An acidic protein surface poses a particular chemical problem: its carboxylates are well solvated, and a binder that covers them must make up for the water it displaces. The target here, a sequence from a TonB-dependent receptor of Campylobacterales, mixes such groups with tyrosines across several strands and loops. The binder is an antibody Fv with heavy and light chains. Every structure and every effect on binding described here comes from computation, not experiment.

Target sequence: MKSKPKTNICVIYYNKFDDSFVKSVPIENCTLNDIENVLLNVYPDEKHIQLDENGNEYLSGAYDITPEINKILFEKFGIKIDIENFSCQLEEEYE

Starting binder: VH: QVQLVQSGAEVKKPGSSVKVSCKASGGRLFYSIFSWVRQAPGQGLEYLGEVFLRFGKPNYNKKFKGRVTITADKSTSTAYMELSSLRSEDTAVYYCARSRRKGPKSLSELAYWGQGTMVTVSS VL: DVVMTQSPLSLPVTLGQPASISCRSSQSLLDSNGDNKLNWFQQRPGQSPRRLIYKASTRASGVPDRFSGSGSGTDFTLKISRVEAEDVGVYYCMQNLEFPLTFGQGTKLEIK

The predicted pose of the binder on its target:
């Protein structure tokens, strides 16, 4: 029986012009439940956390870090995300 | 940048099966959805289905359900499409395309395409 | 399945002149977020399709600004403001609101 690999919730930075990967920055002390609550503030009618075939929770996809999401992330986690110069996504990533 | 490289052309007899591979390289692949689209000679585009790379969860166009199997191997970043019980009407170029899954409601955008794999079915 | 209907199916155009391709869907492509789930692809002779437009009007990276998309709901248009020789090929609309993804029949653009 396979156990779920450990994951982080990360801010992924992409180049705005060619969408190339720049860097991945994990959000410290951030759980799937924390990110679900962040996302429900903006997308209240969606199920952001889903279950895999083994019953393990996962973030349903990559999410654009809009100005509103950026504000909530700063308020909750104290992180500053440069959405002006980069295309930024919230993603779940293996450790 | 994301690049998609497909396996080479195949010539098959009616009643047999074909398995086409699509290997992704470059970029981040964690939330990749690999899609399969075919194009018969001189014809339009037809969607076969897709697989979410992370969990290998396929979704099939009901037109092909029962004959198509779409799988993924995340360790090699490779998707596969197998079509069984081949007929001459299955002669086509088979394309893979890649999208990123963006939340629970979003469908594929087919942002990046492979070079195509010609499958010819003849006796 | 959502049916996508393109017109014209054949489009001969004089070099340097505008071109316009219409796409109609059997149901609205507007999602709950206000986005139209309509895409345009270009397929040059002997090549794979290339995404030109997504969300009805947003140009994909690297696509020249002579390509523009418009429309909402069920009626959509791709315009090329000044046709160049490299624009020869077949153009497809595609909806990605409902599974399975479905394509229009294609419009073959030729220089006359």

Numbering is sequential along each chain and follows no antibody convention. Each variant is built on the template, the best design so far, and compared with it.

## Variant 1: heavy F30

The swap is F to R at heavy position 30, where the ring lies against target E92, E93 and Y94. With the template as the baseline, predicted affinity stays about the same. The arginine hydrogen-bonds to the E92 backbone, while heavy R28 loses its hydrogen bond to target Y14. The gain may offset the losses, and the template is unchanged.

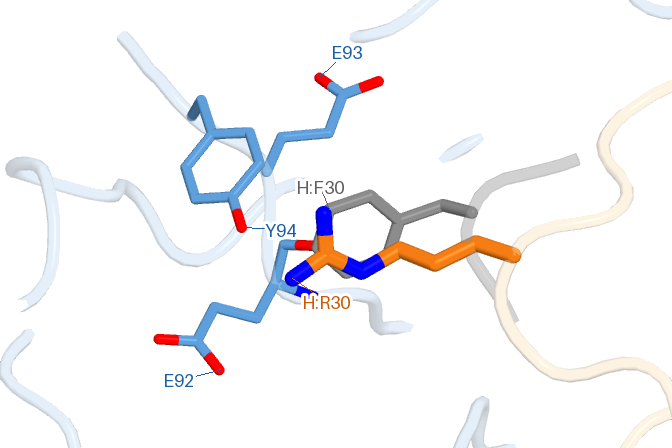
Heavy F30 (gray) to R (orange), with target E92, E93 and Y94 (blue). Throughout, dashed lines are the polar contacts of just the one model drawn; the description keeps to bonds found in a majority of the models.

## Variant 2: heavy Y31

Heavy Y31 hydrogen-bonds to the backbone of target L59 and E92 and rests against G61, A62 and E91. When Y to N at position 31 is introduced, modelled binding is essentially unchanged. Asparagine touches G61 and hydrogen-bonds to E91, but heavy R100 loses its E91 salt bridge, and heavy R28 and R100 lose their hydrogen bonds to target Y14. The contacts do not explain why this costs so little. Tyrosine stays.

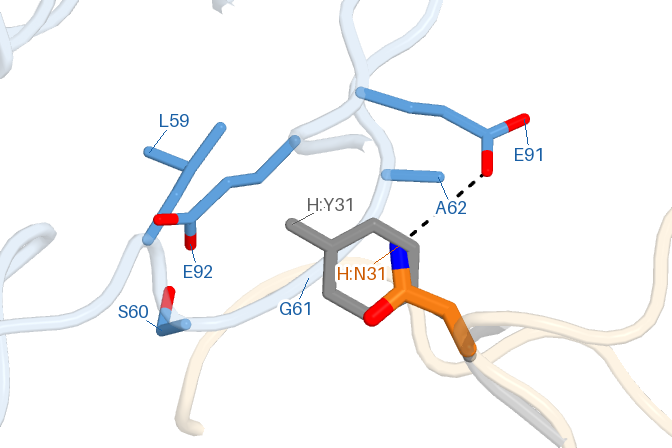
Heavy Y31 to N, with target L59 through A62, E91 and E92.

## Variant 3: heavy Y31

Y to R at heavy position 31 replaces the same backbone-binding tyrosine. If tested, it is expected to come out far behind the template. No reliable binding geometry emerges. Possibly a long cation fits poorly where heavy R28 and R100 already converge on target E91.

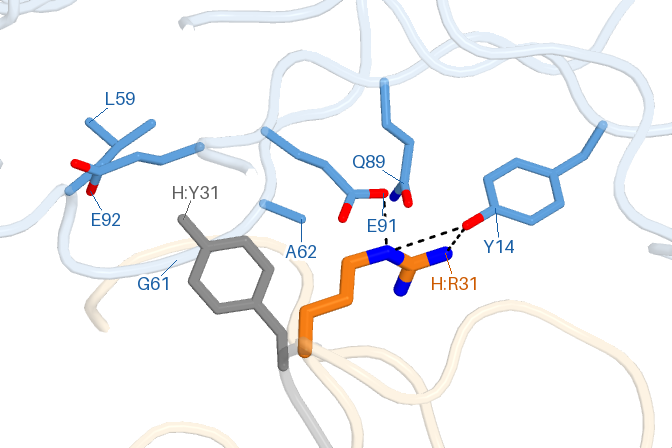
Heavy Y31 to R, with target Y14, L59, G61, A62, Q89, E91 and E92.

## Variant 4: heavy Y31

Y to I at heavy position 31 puts a branched hydrocarbon where the ring meets target G61, A62 and E91. In this binder, the swap has no appreciable computed effect on binding and is not kept. Isoleucine still covers G61 and A62 but lacks the backbone hydrogen bonds. New packing may compensate: heavy F30 and R54 reach target Y58, and heavy F55 reaches target Q50.

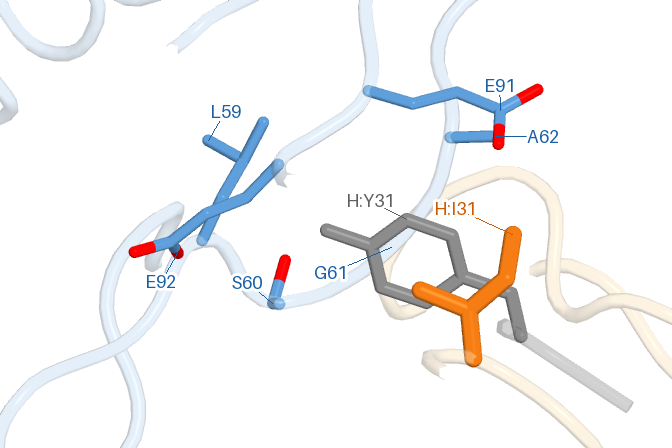
Heavy Y31 to I, with target L59 through A62, E91 and E92.

## Variant 5: heavy Y31 and K105

Y to K at heavy position 31, beside target G61 and A62, accompanies K to H at heavy position 105, which touches target E46. Frankly, the pair looks like a step backward in the prediction. Its contacts cannot be assigned reliably. A poorly tolerated cation at 31 would agree with variant 3, but the histidine may contribute.

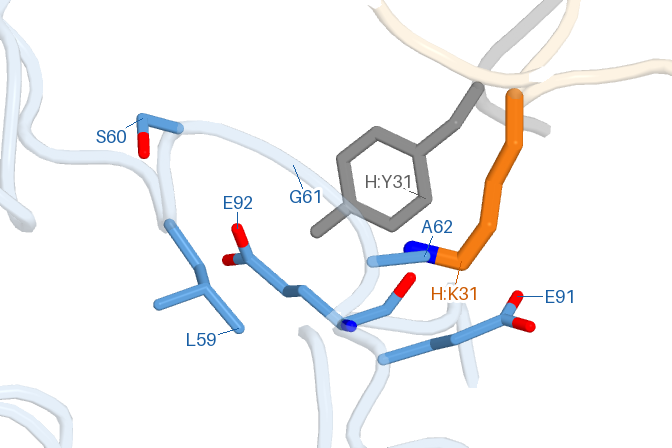
Heavy Y31 to K, overlaid on the template's pose, with target L59 through A62, E91 and E92.

## Variant 6: heavy Y31 and R100, light S61

This variant combines Y to F at heavy position 31, R to I at heavy position 100, and S to T at light position 61. The tyrosine bonds to target backbone, the arginine engages target Y14 and E91, and the serine grazes target F17. Put simply, the binder is predicted to stick less tightly. Its placement is uncertain, and although the missing hydroxyl and charge are plausible causes, neither is isolated.

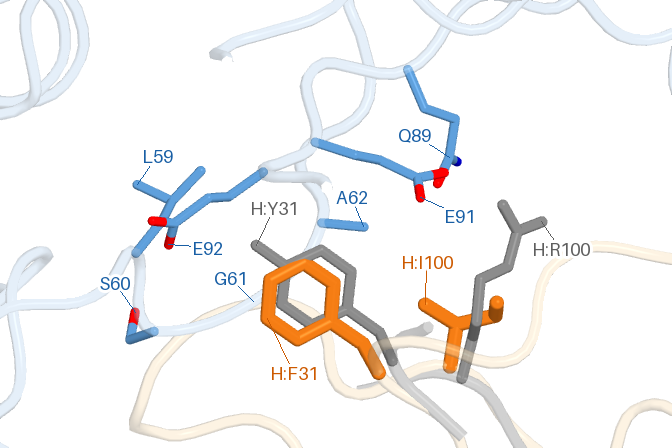
Heavy Y31 to F and R100 to I, with target L59 through A62, Q89, E91 and E92.

## Variant 7: heavy R28, light S61

R to N at heavy position 28 comes with S to Y at light position 61, near target F17. Heavy R28 lies across target I12, Y14 and F21, hydrogen-bonds to Y14, and forms salt bridges with E91 and E93. Relative to the template, the pair lowers predicted affinity. No dependable pose results. Short, neutral asparagine probably cannot replace the arginine, though the light swap may also matter.

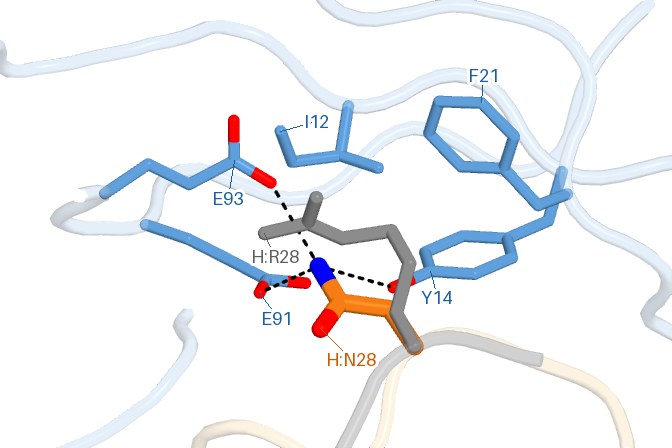
Heavy R28 to N, with target I12, Y14, F21, E91 and E93.

## Variant 8: heavy K105

Heavy K105 leans on target E46. When K to R at position 105 is introduced, computed binding is much as before. Arginine finds no lasting partner, and target S60 trades contact with heavy P104 for heavy Y31. The lysine's contact therefore seems minor. The starting design remains the template.

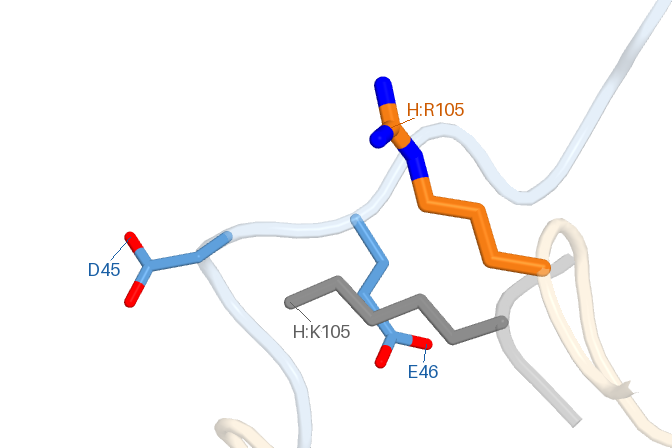
Heavy K105 to R, with target D45 and E46.

## Variant 9: heavy F52, light N33

The swaps are F to V at heavy position 52, which has no persistent target contact, and N to Y at light position 33, which only brushes target E46. If tested, this variant is predicted to come out ahead, so it becomes the template. Light Y33 packs against target Y43 and hydrogen-bonds to E46, while heavy F30 and Y31 gain packing. The tyrosine's longer reach is a plausible cause, but the valine, also without a steady contact, could act indirectly.

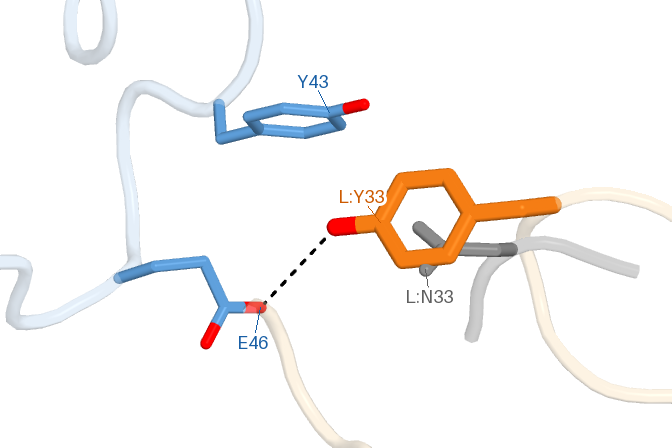
Light N33 to Y, with target Y43 and E46.

## Variant 10: heavy R54

R to Y at heavy position 54 replaces a side chain that lies against target Y58 and Y94 and hydrogen-bonds to the latter. Introduced into this binder, the swap improves modelled binding and is carried forward. Tyrosine keeps only the Y94 packing. Heavy F55 loses contact with target Q50, L51 and D52, while light Y33 settles against target E46. These contacts do not readily explain the gain.

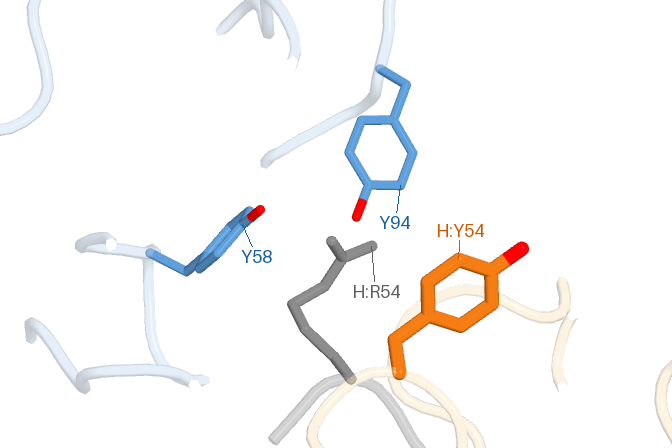
Heavy R54 to Y, with target Y58 and Y94.

## Variant 11: heavy R28, light S61

R to Y at heavy position 28, the partner of target E91 and E93, joins S to H at light position 61, which skims target F17, D18 and D19. In the prediction, this looks like a large step backward. Tyrosine touches the glutamates without salt bridges and leaves target I12, Y14 and F21. Those losses probably outweigh the new contacts, including those of light H61 with target K16 and F17, although the swaps are not separated.

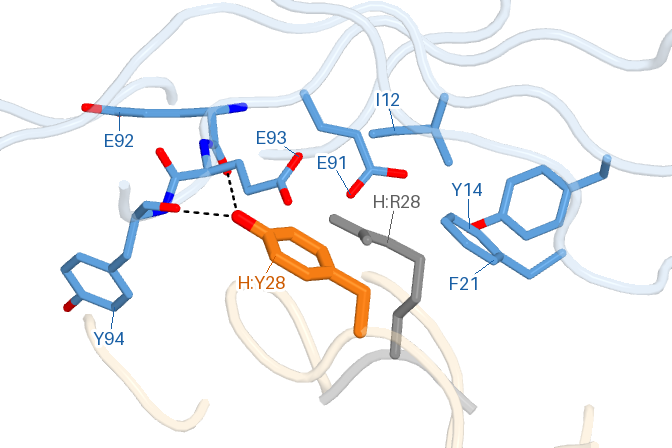
Heavy R28 to Y, with target I12, Y14, F21 and E91 through Y94.

## Variant 12: heavy R28, light Y33

R to H at heavy position 28 replaces the same salt-bridging arginine, and Y to N at light position 33 removes the ring from target Y43 and E46. In short, the binder is expected to stick far less tightly. Histidine touches target I12 and F21 and hydrogen-bonds to E93 but forms no salt bridge. Asparagine retains only the E46 hydrogen bond. Lost charge and lost packing may both contribute.

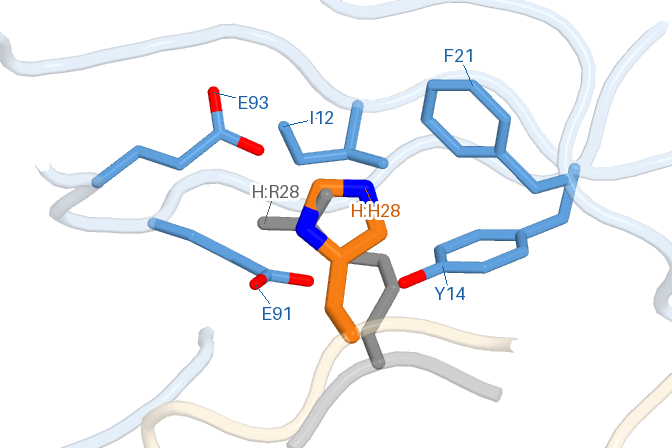
Heavy R28 to H, with target I12, Y14, F21, E91 and E93.

## Variant 13: heavy R28 and R101

R to M at heavy position 28, beside target E91 and E93, is paired with R to E at heavy position 101, which bonds to the backbone of target S60 and A62. Against the template, predicted affinity falls sharply. The pose is unresolved, but removing two cations and adding a carboxylate probably suits this acidic surface poorly.

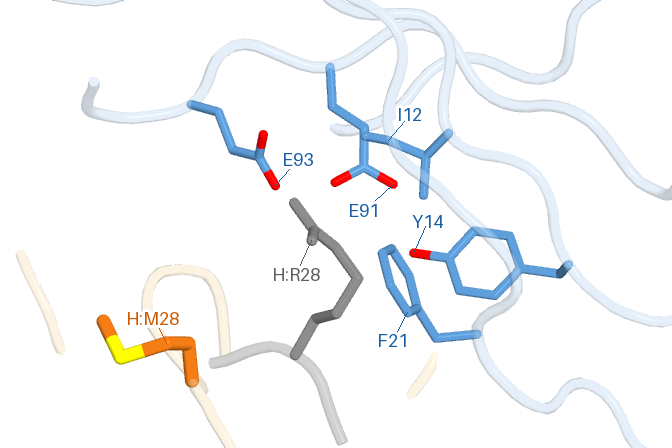
Heavy R28 to M, overlaid on the template's pose, with target I12, Y14, F21, E91 and E93.

## Variant 14: heavy R28 and R100

Both of these arginines form salt bridges with target E91. When R to E at heavy position 28 and R to G at heavy position 100 are introduced, computed binding is greatly weakened. No trustworthy pose emerges. Repulsion between the new glutamate and the target's own is a likely factor, alongside the lost cations.

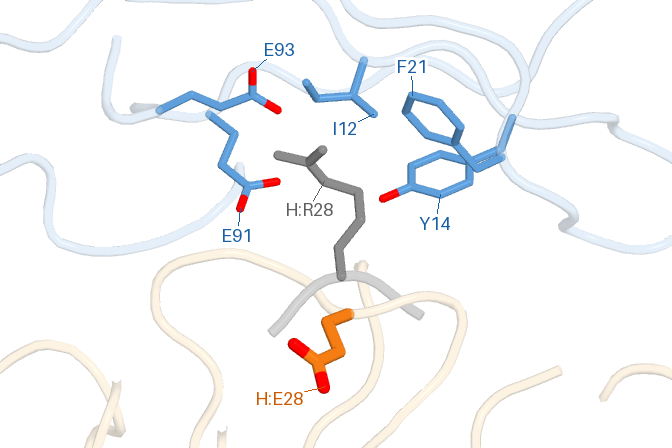
Heavy R28 to E, with target I12, Y14, F21, E91 and E93.

## Variant 15: heavy R100

R to K at heavy position 100 alters a residue that hydrogen-bonds to target Y14 and pairs with E91. If tested, it is expected to come out ahead, and it joins the template. Lysine preserves both interactions, hydrogen-bonds to target Q89 and touches A62. Heavy K102 also gains a salt bridge with target D64. The compact ammonium group may fit this polar cluster better than a broad guanidinium.

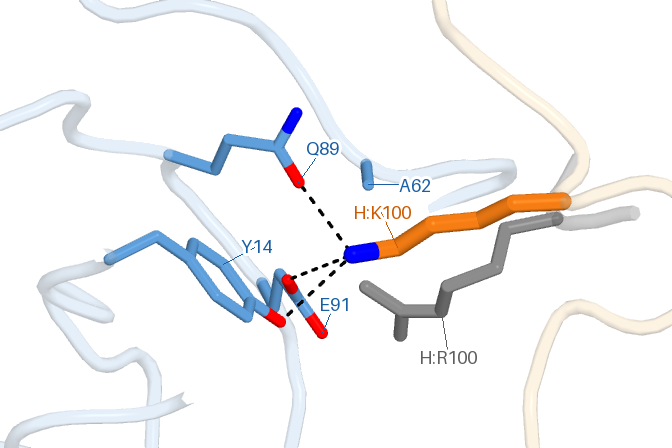
Heavy R100 to K, with target Y14, A62, Q89 and E91.

## Variant 16: heavy S32, Y54 and R101

The heavy chain receives S to L at position 32, Y to R at position 54, and R to K at position 101. The serine has no stable target contact, the tyrosine touches target Y94, and the arginine's backbone bonds to that of target A62. Put simply, the binder is predicted to stick more tightly, and all three swaps are kept.

Heavy K101 adds hydrogen bonds to target Q50 and the S60 backbone. Heavy R54 recovers target Y58 and the Y94 hydrogen bond, while heavy L32 makes no lasting contact. The added bonds may help, but no single swap can take the credit, especially since tyrosine outranks arginine at 54 in variant 10.

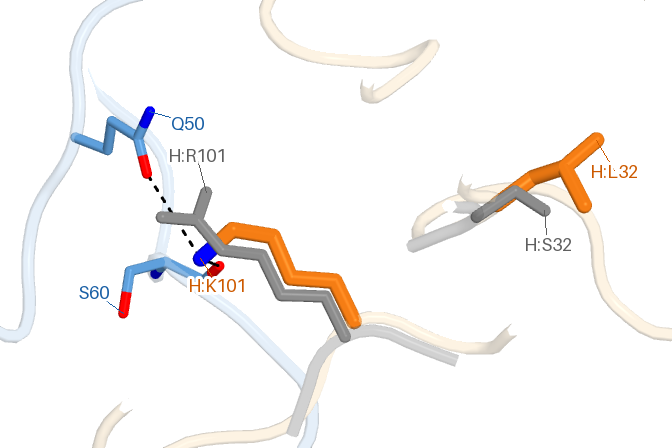
Heavy R101 to K and S32 to L, with target Q50 and S60.

## What the predictions favor

Variant 16 is the best design, with predicted binding far better than that of the start. It carries heavy L32, V52, K100 and K101 and light Y33, with heavy position 54 back at arginine.

Final binder: VH: QVQLVQSGAEVKKPGSSVKVSCKASGGRLFYLIFSWVRQAPGQGLEYLGEVVLRFGKPNYNKKFKGRVTITADKSTSTAYMELSSLRSEDTAVYYCARSKKKGPKSLSELAYWGQGTMVTVSS VL: DVVMTQSPLSLPVTLGQPASISCRSSQSLLDSYGDNKLNWFQQRPGQSPRRLIYKASTRASGVPDRFSGSGSGTDFTLKISRVEAEDVGVYYCMQNLEFPLTFGQGTKLEIK

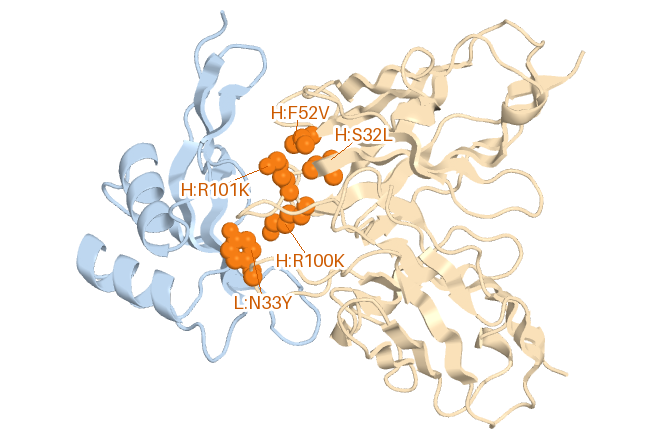
The final complex, with the target pale blue, the binder pale orange, and side chains that differ from the start as orange spheres.

The predictions favor well-placed cations flanked by aromatic packing. Heavy position 28 appears to need arginine, which spans target I12, Y14 and F21 while pairing with E91 and E93. Every variant lacking it fares worse, although each carries a second swap. Lysine is preferred at heavy 100, among target Y14, Q89 and E91. Lysine at heavy 101 and tyrosine at light 33 are supported only in combination with other swaps.

Heavy F30, Y31 and F55 supply much of the packing, though position 30 tolerates arginine and position 31 tolerates asparagine or isoleucine. At heavy 54, either arginine or tyrosine can lie against target Y94. The predictions argue against a long cation at heavy 31, against stripping positive charge from heavy 28, 100 and 101, and against answering this acidic surface with more carboxylates.